# A minibinder against a Pisolithus heterokaryon incompatibility domain-containing protein

Target sequence, possibly a single domain of the protein: MKLLNVEAVLDQDKGITHARPEIITELDDQTTRYAILSHRWGAEVSYEEMIGLMKMEEHEREEIRQRQGYRKIIKSCEQAMKDGYKWLWNDTCCIDKRSSSELSEAINSIFRWYRNAQVCYTYLHDLDRPTLPPR

Starting binder: QLLKAFKFSPAREFKKDEGSEEEFEKMGDFIAEMPSKHSGEDLEELYEIVADIFKKAIEEGLTVKEILAELAEALQ

A model of the two together, with the target as the first chain:
């Protein structure tokens, strides 16, 4: 599976570009500790957009950085770093959806990828517990 | 909106007793066959349907049986 390097993504977002050429790495879900981001679809960032971000013109990069999906990736990476995870999976930018073989693999494997994750981050209004009984 | 963190637990959403293990494998097999058995549909659209069901399963705490029912309904 493709996984975001949490530290590399955050460094890239801060404009630190040396020493981390790749923000996405192919790793084995059975031997790698990783977090999963589960979130509702909105203005998302594709695989191609994420890996090409540093090669884009500034105005193109800034348009992507303003997307809700990009901001959620950054917030999830920040949380993952605090929790001690090096790797994050996101179902939009960690799958090259132009590739039929990757789409097929993702469909075949998504259940296992959620199961093998160490933690699932979610970013939803509905997970604000509007009223939990006092204990 | 705050980012929430929790460990995805198969015992909570996907039971791990002997019956649940069999249902777990059946769901894996069902999902694995979708790309090859689905004619005339975009694989990207198929993935989005499947991914949305797993997002719902996490949010609502669906069982393996409920996930299978959602998949069967969405992919008719």
């Amino acid at each position: 599976m493709k996984l975001l390097n949490v530290e590399a993504v955050l460094d890239q977002d801060k404009g630190i570009t040396h020493a981390r050429p790749e923000i996405i790495t192919e790793l084995d879900d059975q031997t790698t500790r990783y977090a999963i981001l589960s979130h509702r679809w909105g203005a998302e960032v594709s695989y191609e957009e994420m890996i090409g971000l540093m090669k884009m013109e500034e105005h193109e990069r800034e348009e992507i950085r303003q997307r809700q999906g990009y901001r959620k990736i950054i917030k999830s990476c920040e949380q993952a770093m605090k929790d001690g995870y090096k790797w994050l999976w996101n179902d939009t930018c960690c799958i090259d959806k132009r590739s039929s073989s990757e789409l097929s693999e993702a469909i075949n494997s998504i259940f296992r990828w959620y199961r093998n994750a160490q933690v699932c981050y979610t970013y939803l209004h509905d997970l604000d517990r509007p009223t939990l009984p006092p204990r | 909106q705050l980012l929430k963190a929790f460990k995805f637990s198969p015992a909570r959403e996907f039971k791990k007793d002997e019956g649940s293990e069999e249902e777990f494998e059946k769901m894996g097999d069902f999902i694995a066959e979708m790309p090859s058995k689905h004619s005339g549909e975009d694989l990207e659209e198929l993935y989005e349907i499947v991914a949305d069901i797993f997002k719902k399963a996490i949010e609502e705490g669906l069982t393996v049986k409920e996930i299978l029912a959602e998949l069967a309904e969405a992919l008719q």

All structures and binding effects described here are computed estimates that only experiment could confirm.

## Helical contacts around target Phe111 and Ile107

All told, the F24W/I58V mutant was predicted to bind the target more strongly than the starting design. In the binder's second helix, Trp24 placed a larger ring against target Phe111 and Arg115, the partners of Phe24. In the third, Val58 kept target Tyr114 and Cys120 and added Ser38, while binder Phe14 lost touch with Phe111. Either change may have improved the nonpolar fit, and both entered the reference, the best design so far.

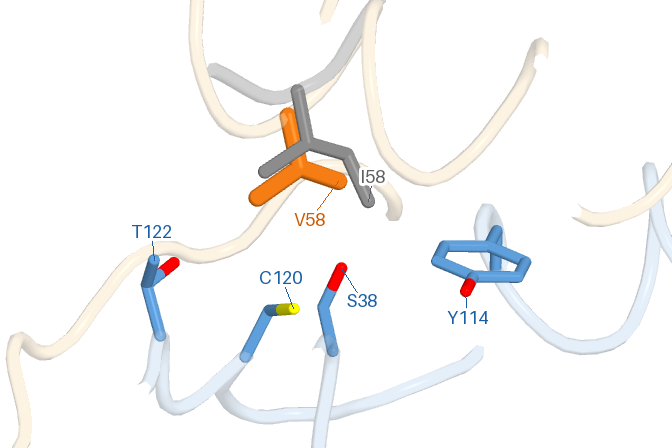
I58V beside target Ser38, Tyr114, Cys120 and Thr122, with the old side chain gray, the new one orange and the target blue. In every panel, a dashed line is a polar contact in that particular model; some don't hold up in repeat predictions, and the text doesn't count them.

When A5M, W24F, L43K and Y47F were applied, predicted binding persisted essentially unchanged, and the reference stood. Met5, on the binder's strand, reached target Gln79, Tyr121 and Tyr123, and Phe24 kept the tryptophan's partners. Lys43 hydrogen-bonded to target Ser100 and Ser104, while Phe47 lacked the hydroxyl that had bonded to the Asp91 backbone. The pose also shifted, and gains may have offset losses.

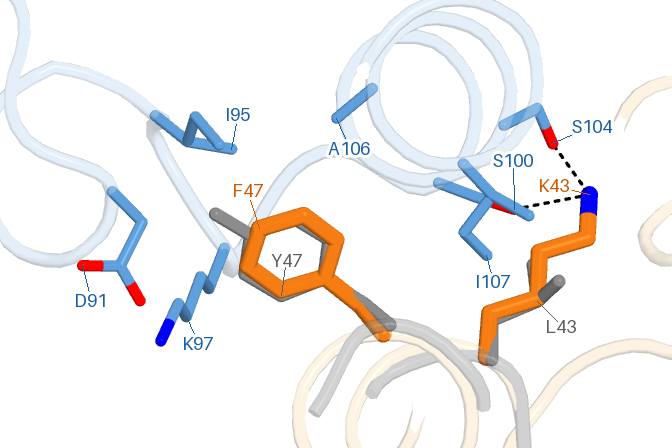
Y47F and L43K among target Asp91, Ile95, Lys97, Ser100, Ser104, Ala106 and Ile107.

## The loop around target His39

Predicted binding after L3E, F8V, E21D and K55H was about the same, so none was kept. Glu3 formed a salt bridge with target Lys75, Val8 met Gln79 and Tyr121, and Asp21 preserved the bridge to Arg115. His55 kept the lysine's bond to the target His39 backbone and replaced its Asp91 salt bridge with a hydrogen bond. Binder Glu48 lost its bridge to Lys97.

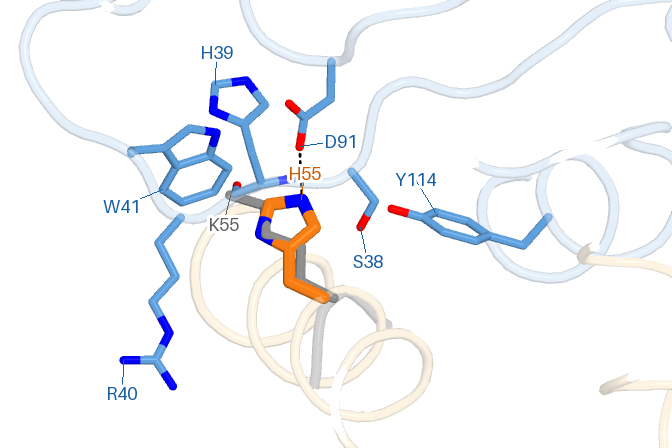
K55H near target Ser38, His39, Arg40, Trp41, Asp91 and Tyr114.

The likely effect of K4S with K55Y was that modelled binding became neither stronger nor weaker, and the reference was retained. Ser4 gave up only marginal contacts. Tyr55 rested against target His39 but lost both the backbone hydrogen bond and the Asp91 salt bridge, suggesting that the lysine's polar contacts were dispensable.

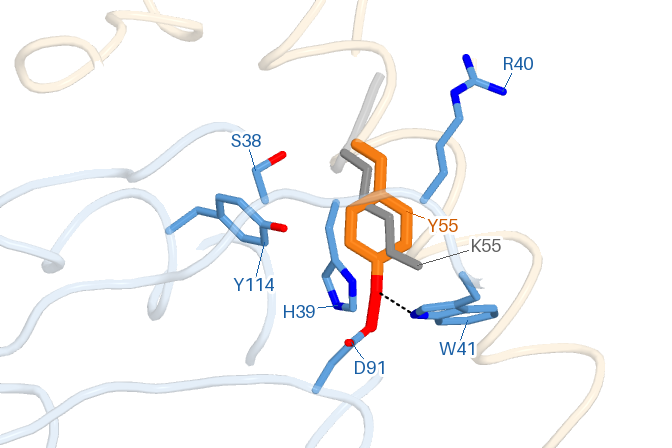
K55Y beside target Ser38 through Trp41, Asp91 and Tyr114.

## Target Ser104, Asn108 and the region around Tyr121

According to the prediction, A5M with P35N made the binder better at holding the target. Met5 again spanned target Gln79, Tyr121 and Tyr123, beyond the reach of alanine. Pro35, in the second helix, had merely leaned on target Ser104 and Ile107. Asn35 kept Ile107 and hydrogen-bonded to Asn108 and to Ser104, including its backbone. An amide both donates and accepts hydrogen bonds, which plausibly suited this polar patch. Both mutations joined the reference, their contributions unseparated.

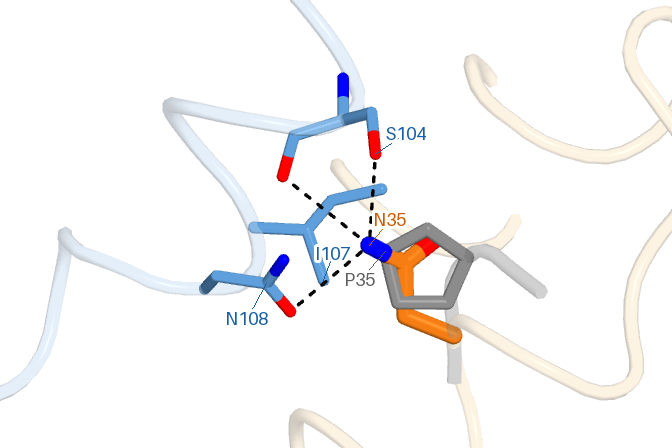
P35N facing target Ser104, Ile107 and Asn108.

Q1A with F8Y seemed to leave predicted affinity intact, and neither was adopted. Binder position 1 had no stable contact before or after. Tyr8 hydrogen-bonded to target Gln79 and Asp83 and lay against Tyr121, but the backbone pairing between Phe8 and target Cys120 disappeared, perhaps cancelling any gain.

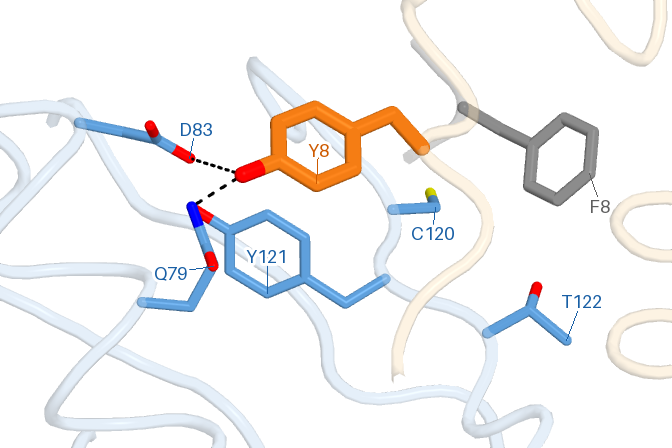
F8Y with target Gln79, Asp83, Cys120, Tyr121 and Thr122.

## The patch around target Ile95 and the Arg40 loop

All told, the M5E/A11P/Y47F/K56E mutant was predicted to bind no differently and was set aside. Glu5 surrendered nearly all the methionine's contacts, Pro11 gained target Val119, and Glu56, like the lysine, only grazed Arg40. Phe47 lost the hydrogen bond to target Asp91 but retained all the tyrosine's packing, including Ile95, Leu103, Ile107 and Ile110.

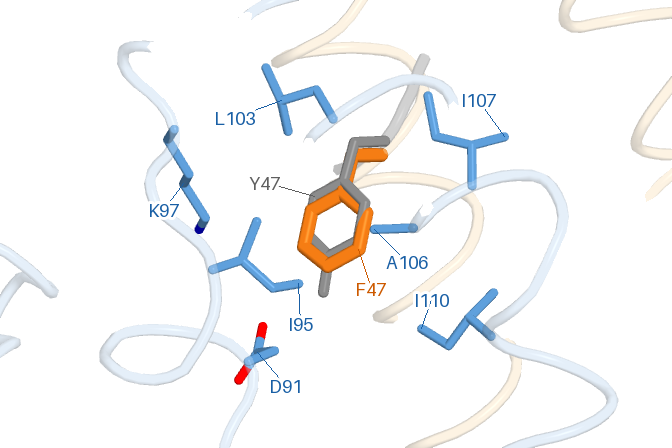
Y47F surrounded by target Asp91, Ile95, Lys97, Leu103, Ala106, Ile107 and Ile110.

When F8Y and Y47F were applied together, modelled binding again held steady, leaving the reference in place. Tyr8 exchanged the backbone bond to target Cys120 for contact with Val119 and Tyr121. Phe47 once more covered the same surface without bonding to Asp91, so the hydroxyl of Tyr47 probably contributed little.

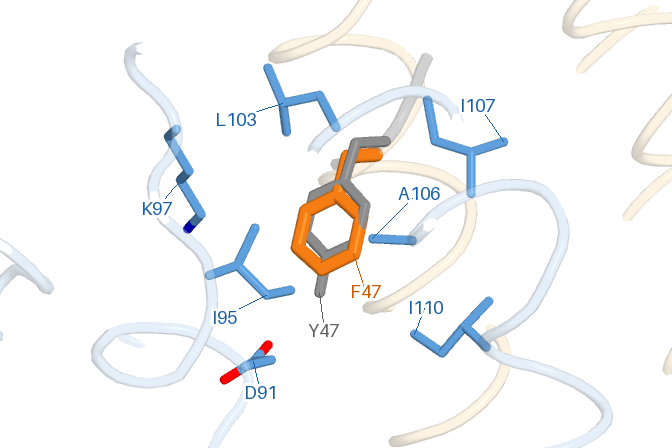
Y47F with target Asp91, Ile95, Lys97, Leu103, Ala106, Ile107 and Ile110.

Predicted binding after K15M, E44W, K56E and E59M was reduced, and the mutant was dropped. Met15 and Glu56 made no lasting contact, while Trp44 settled against target Trp41, Lys97 and Leu103. Met59, in the third helix, touched target Leu124 but could not replace the glutamate's salt bridge with Arg40. That loss was a plausible cause, as were the three charge changes that together altered the third helix's surface.

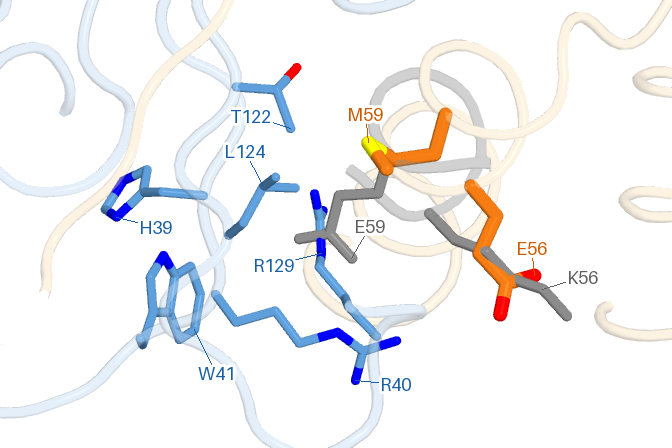
E59M and K56E near target His39, Arg40, Trp41, Thr122, Leu124 and Arg129.

The predicted effect of A32S, Y47L, F54Y and E59Q was much weaker binding, and none was carried forward. Ser32, like alanine, only brushed target Asn108. Leu47 kept just Ile95, Ala106 and Ile107, and Tyr54 kept Phe111 and Tyr114, so neither reached Ile110 any longer. Neutral Gln59 lost the Arg40 bridge, and binder Val58 lost several neighbours. Any of these losses, or a hydroxyl introduced into a nonpolar site at position 54, could have contributed.

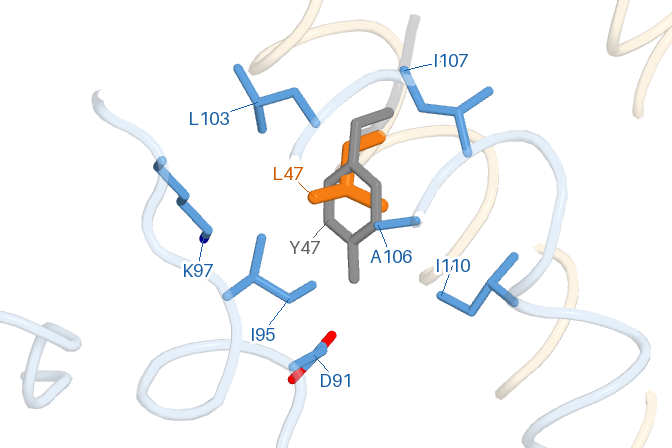
Y47L among target Asp91, Ile95, Lys97, Leu103, Ala106, Ile107 and Ile110.

## Along the target helix bearing Leu103 and Ile107

According to the prediction, N35D, E44R, E48M and D52S made the binder worse at holding the target, so the reference remained. Asp35 still bonded to target Ser104 and Asn108 but lost Ile107 and the Ser104 backbone bond, presumably because a carboxylate cannot donate to a carbonyl. Met48 traded a salt bridge with target Lys97 for contact with Trp41 and Pro134. Arg44 and Ser52 stayed peripheral, although Arg44 put a positive charge near Lys97.

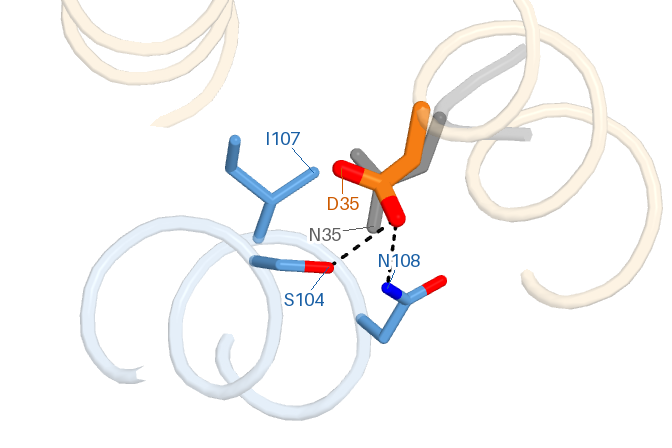
N35D opposite target Ser104, Ile107 and Asn108.

Q1M, K4H, L43A and Y47L together seemed to enhance predicted affinity, and all entered the reference. Met1 gained target Gln68, while His4 remained marginal. Ala43 kept only target Leu103, and Leu47 again kept only Ile95, Ala106 and Ile107. Elsewhere, binder Leu3 met Lys75, Glu59 met Leu124, and Val50 took over Ile110 from Phe54. Smaller side chains may have let the helix settle differently, though the contacts did not establish this. Leucine at 47 was therefore unlikely to explain the earlier large decline alone.

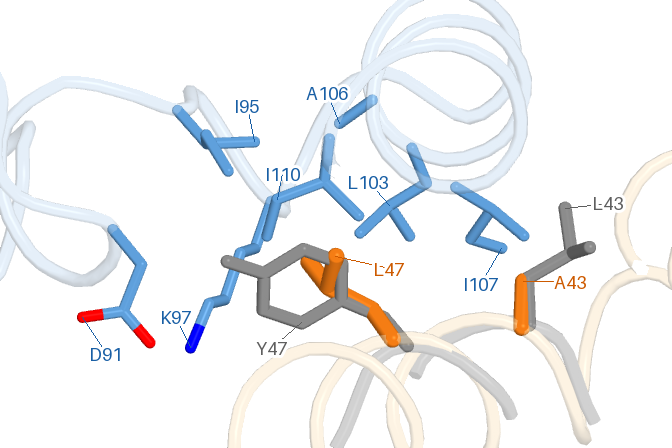
Y47L and L43A with target Asp91, Ile95, Lys97, Leu103, Ala106, Ile107 and Ile110.

## Nonpolar contacts near target Cys120 and Phe111

All told, the F8E/M27R/L46S/E60N mutant was predicted to bind far more weakly and was discarded. Its position on the target could not be modelled reliably, so its contacts were unknown. In the reference, binder Phe8 had lain against target Cys120, Met27 against Phe111 and Leu46 against Ile107, whereas Glu60 was peripheral. Making those nonpolar residues charged or polar may have disrupted the interface or the binder's own core.

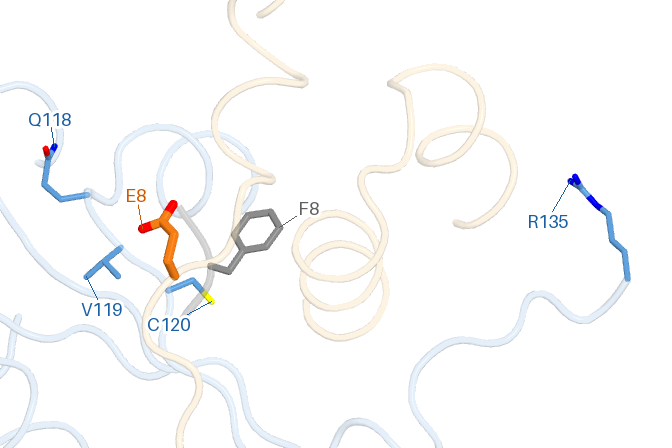
F8E near target Gln118, Val119, Cys120 and Arg135.

When E21D and M27I were applied, predicted binding stayed much as before, and the reference was kept. The shorter Asp21 still bridged to target Arg115, and Ile27 replaced methionine against Phe111. At these second-helix positions, chemical character apparently mattered more than exact shape.

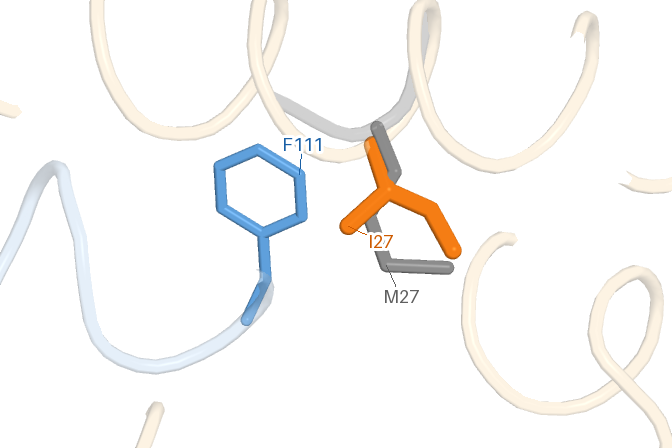
M27I against target Phe111.

Predicted binding after L3E and P10L was roughly unchanged, and neither was retained. Glu3 abandoned the leucine's contacts with target Arg71, Lys72, Lys75 and Tyr123. Leu10, in the first helix, kept only Val119 from the proline's broad footprint between Tyr114 and Cys120. The pose shifted, with binder Met5 losing contacts and Phe6 gaining Lys75 and Tyr123, which may have compensated.

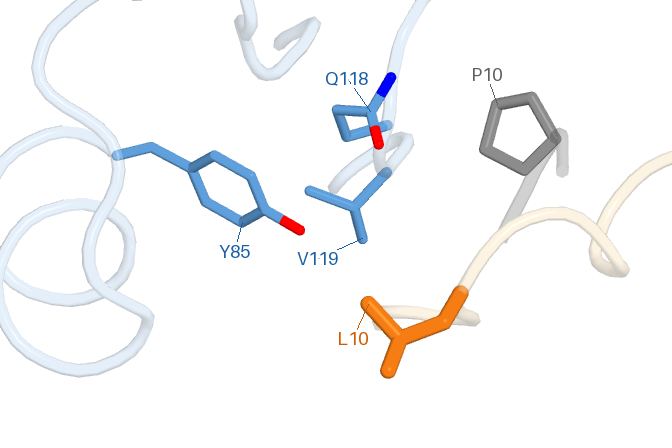
P10L near target Tyr85, Gln118 and Val119, with the old binder superimposed on the new pose.

## Target Arg40, Arg115 and Ile95

The likely effect of L3V, H4V, W24Y and E59Y was a large weakening of predicted binding, and the reference stood. Val3 kept only target Tyr123, Val4 paired with the Leu124 backbone, and Tyr24 retained Phe111 and Arg115. Tyr59 hydrogen-bonded to target Thr122 and the Ser38 backbone, but the salt bridges from both Glu59 and binder Asp52 to Arg40 vanished. The new bonds may not have repaid the loss of those charge pairs.

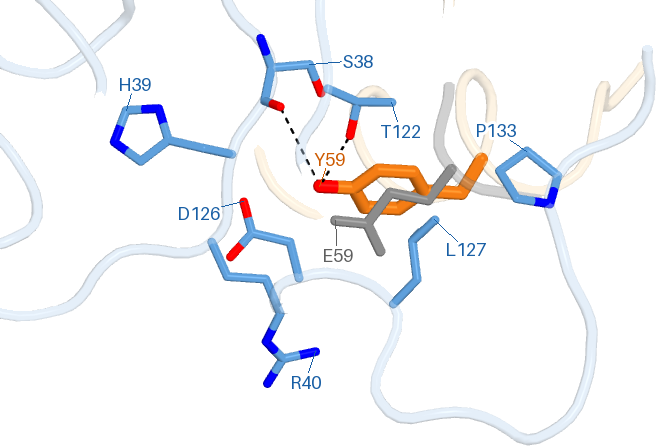
E59Y among target Ser38, His39, Arg40, Thr122, Asp126, Leu127 and Pro133.

According to the prediction, E21V with L47N made the binder much worse at holding the target, and both were rejected. No trustworthy bound arrangement emerged, so the explanation was tentative. Valine could not sustain the salt bridge from Glu21 to target Arg115, and asparagine would have put a polar amide where Leu47 met Ile95, Ala106 and Ile107.

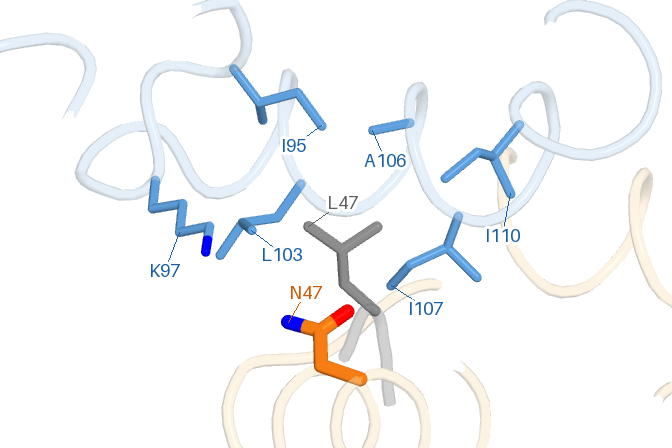
L47N near target Ile95, Lys97, Leu103, Ala106, Ile107 and Ile110, with the mutant superimposed on the earlier design's pose.

## What the target asks of a binder

The best design carried Q1M, K4H, A5M, F24W, P35N, L43A, Y47L and I58V. It had a confidently modelled interface and was predicted to bind far better than the starting design.

Its sequence: MLLHMFKFSPAREFKKDEGSEEEWEKMGDFIAEMNSKHSGEDAEELLEIVADIFKKAVEEGLTVKEILAELAEALQ

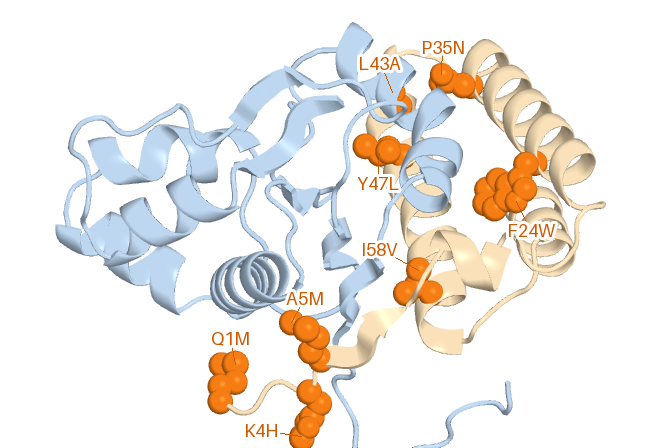
The whole complex, with the target pale blue, the binder pale orange and side chains that differ from the start as orange spheres.

Because mutations were always combined, the preferences of single positions remained inferences. The predictions favored nonpolar cover for target Ile95, Ile107, Ile110, Phe111 and Tyr114, supplied by binder positions 24, 27, 31, 46, 47, 50, 54 and 58. Size was flexible: position 47 accommodated Tyr, Phe or Leu, and position 27 Met or Ile. The binder's strand paired with the backbone of target Cys120 and Thr122, with Met5 lying over Tyr121 and Tyr123, although this region tolerated considerable change.

Around that core, the predictions favored an amide at position 35 for target Ser104 and Asn108, Glu or Asp at 21 for Arg115, and Glu at 59 for Arg40. Binder Lys55 appeared replaceable. The predictions disfavored every mutant that removed the acid at 21 or 59, charged position 35, or added polarity at 27, 46 or 54, as well as the one with Asn47. Extra contacts alone did not reliably improve predicted binding.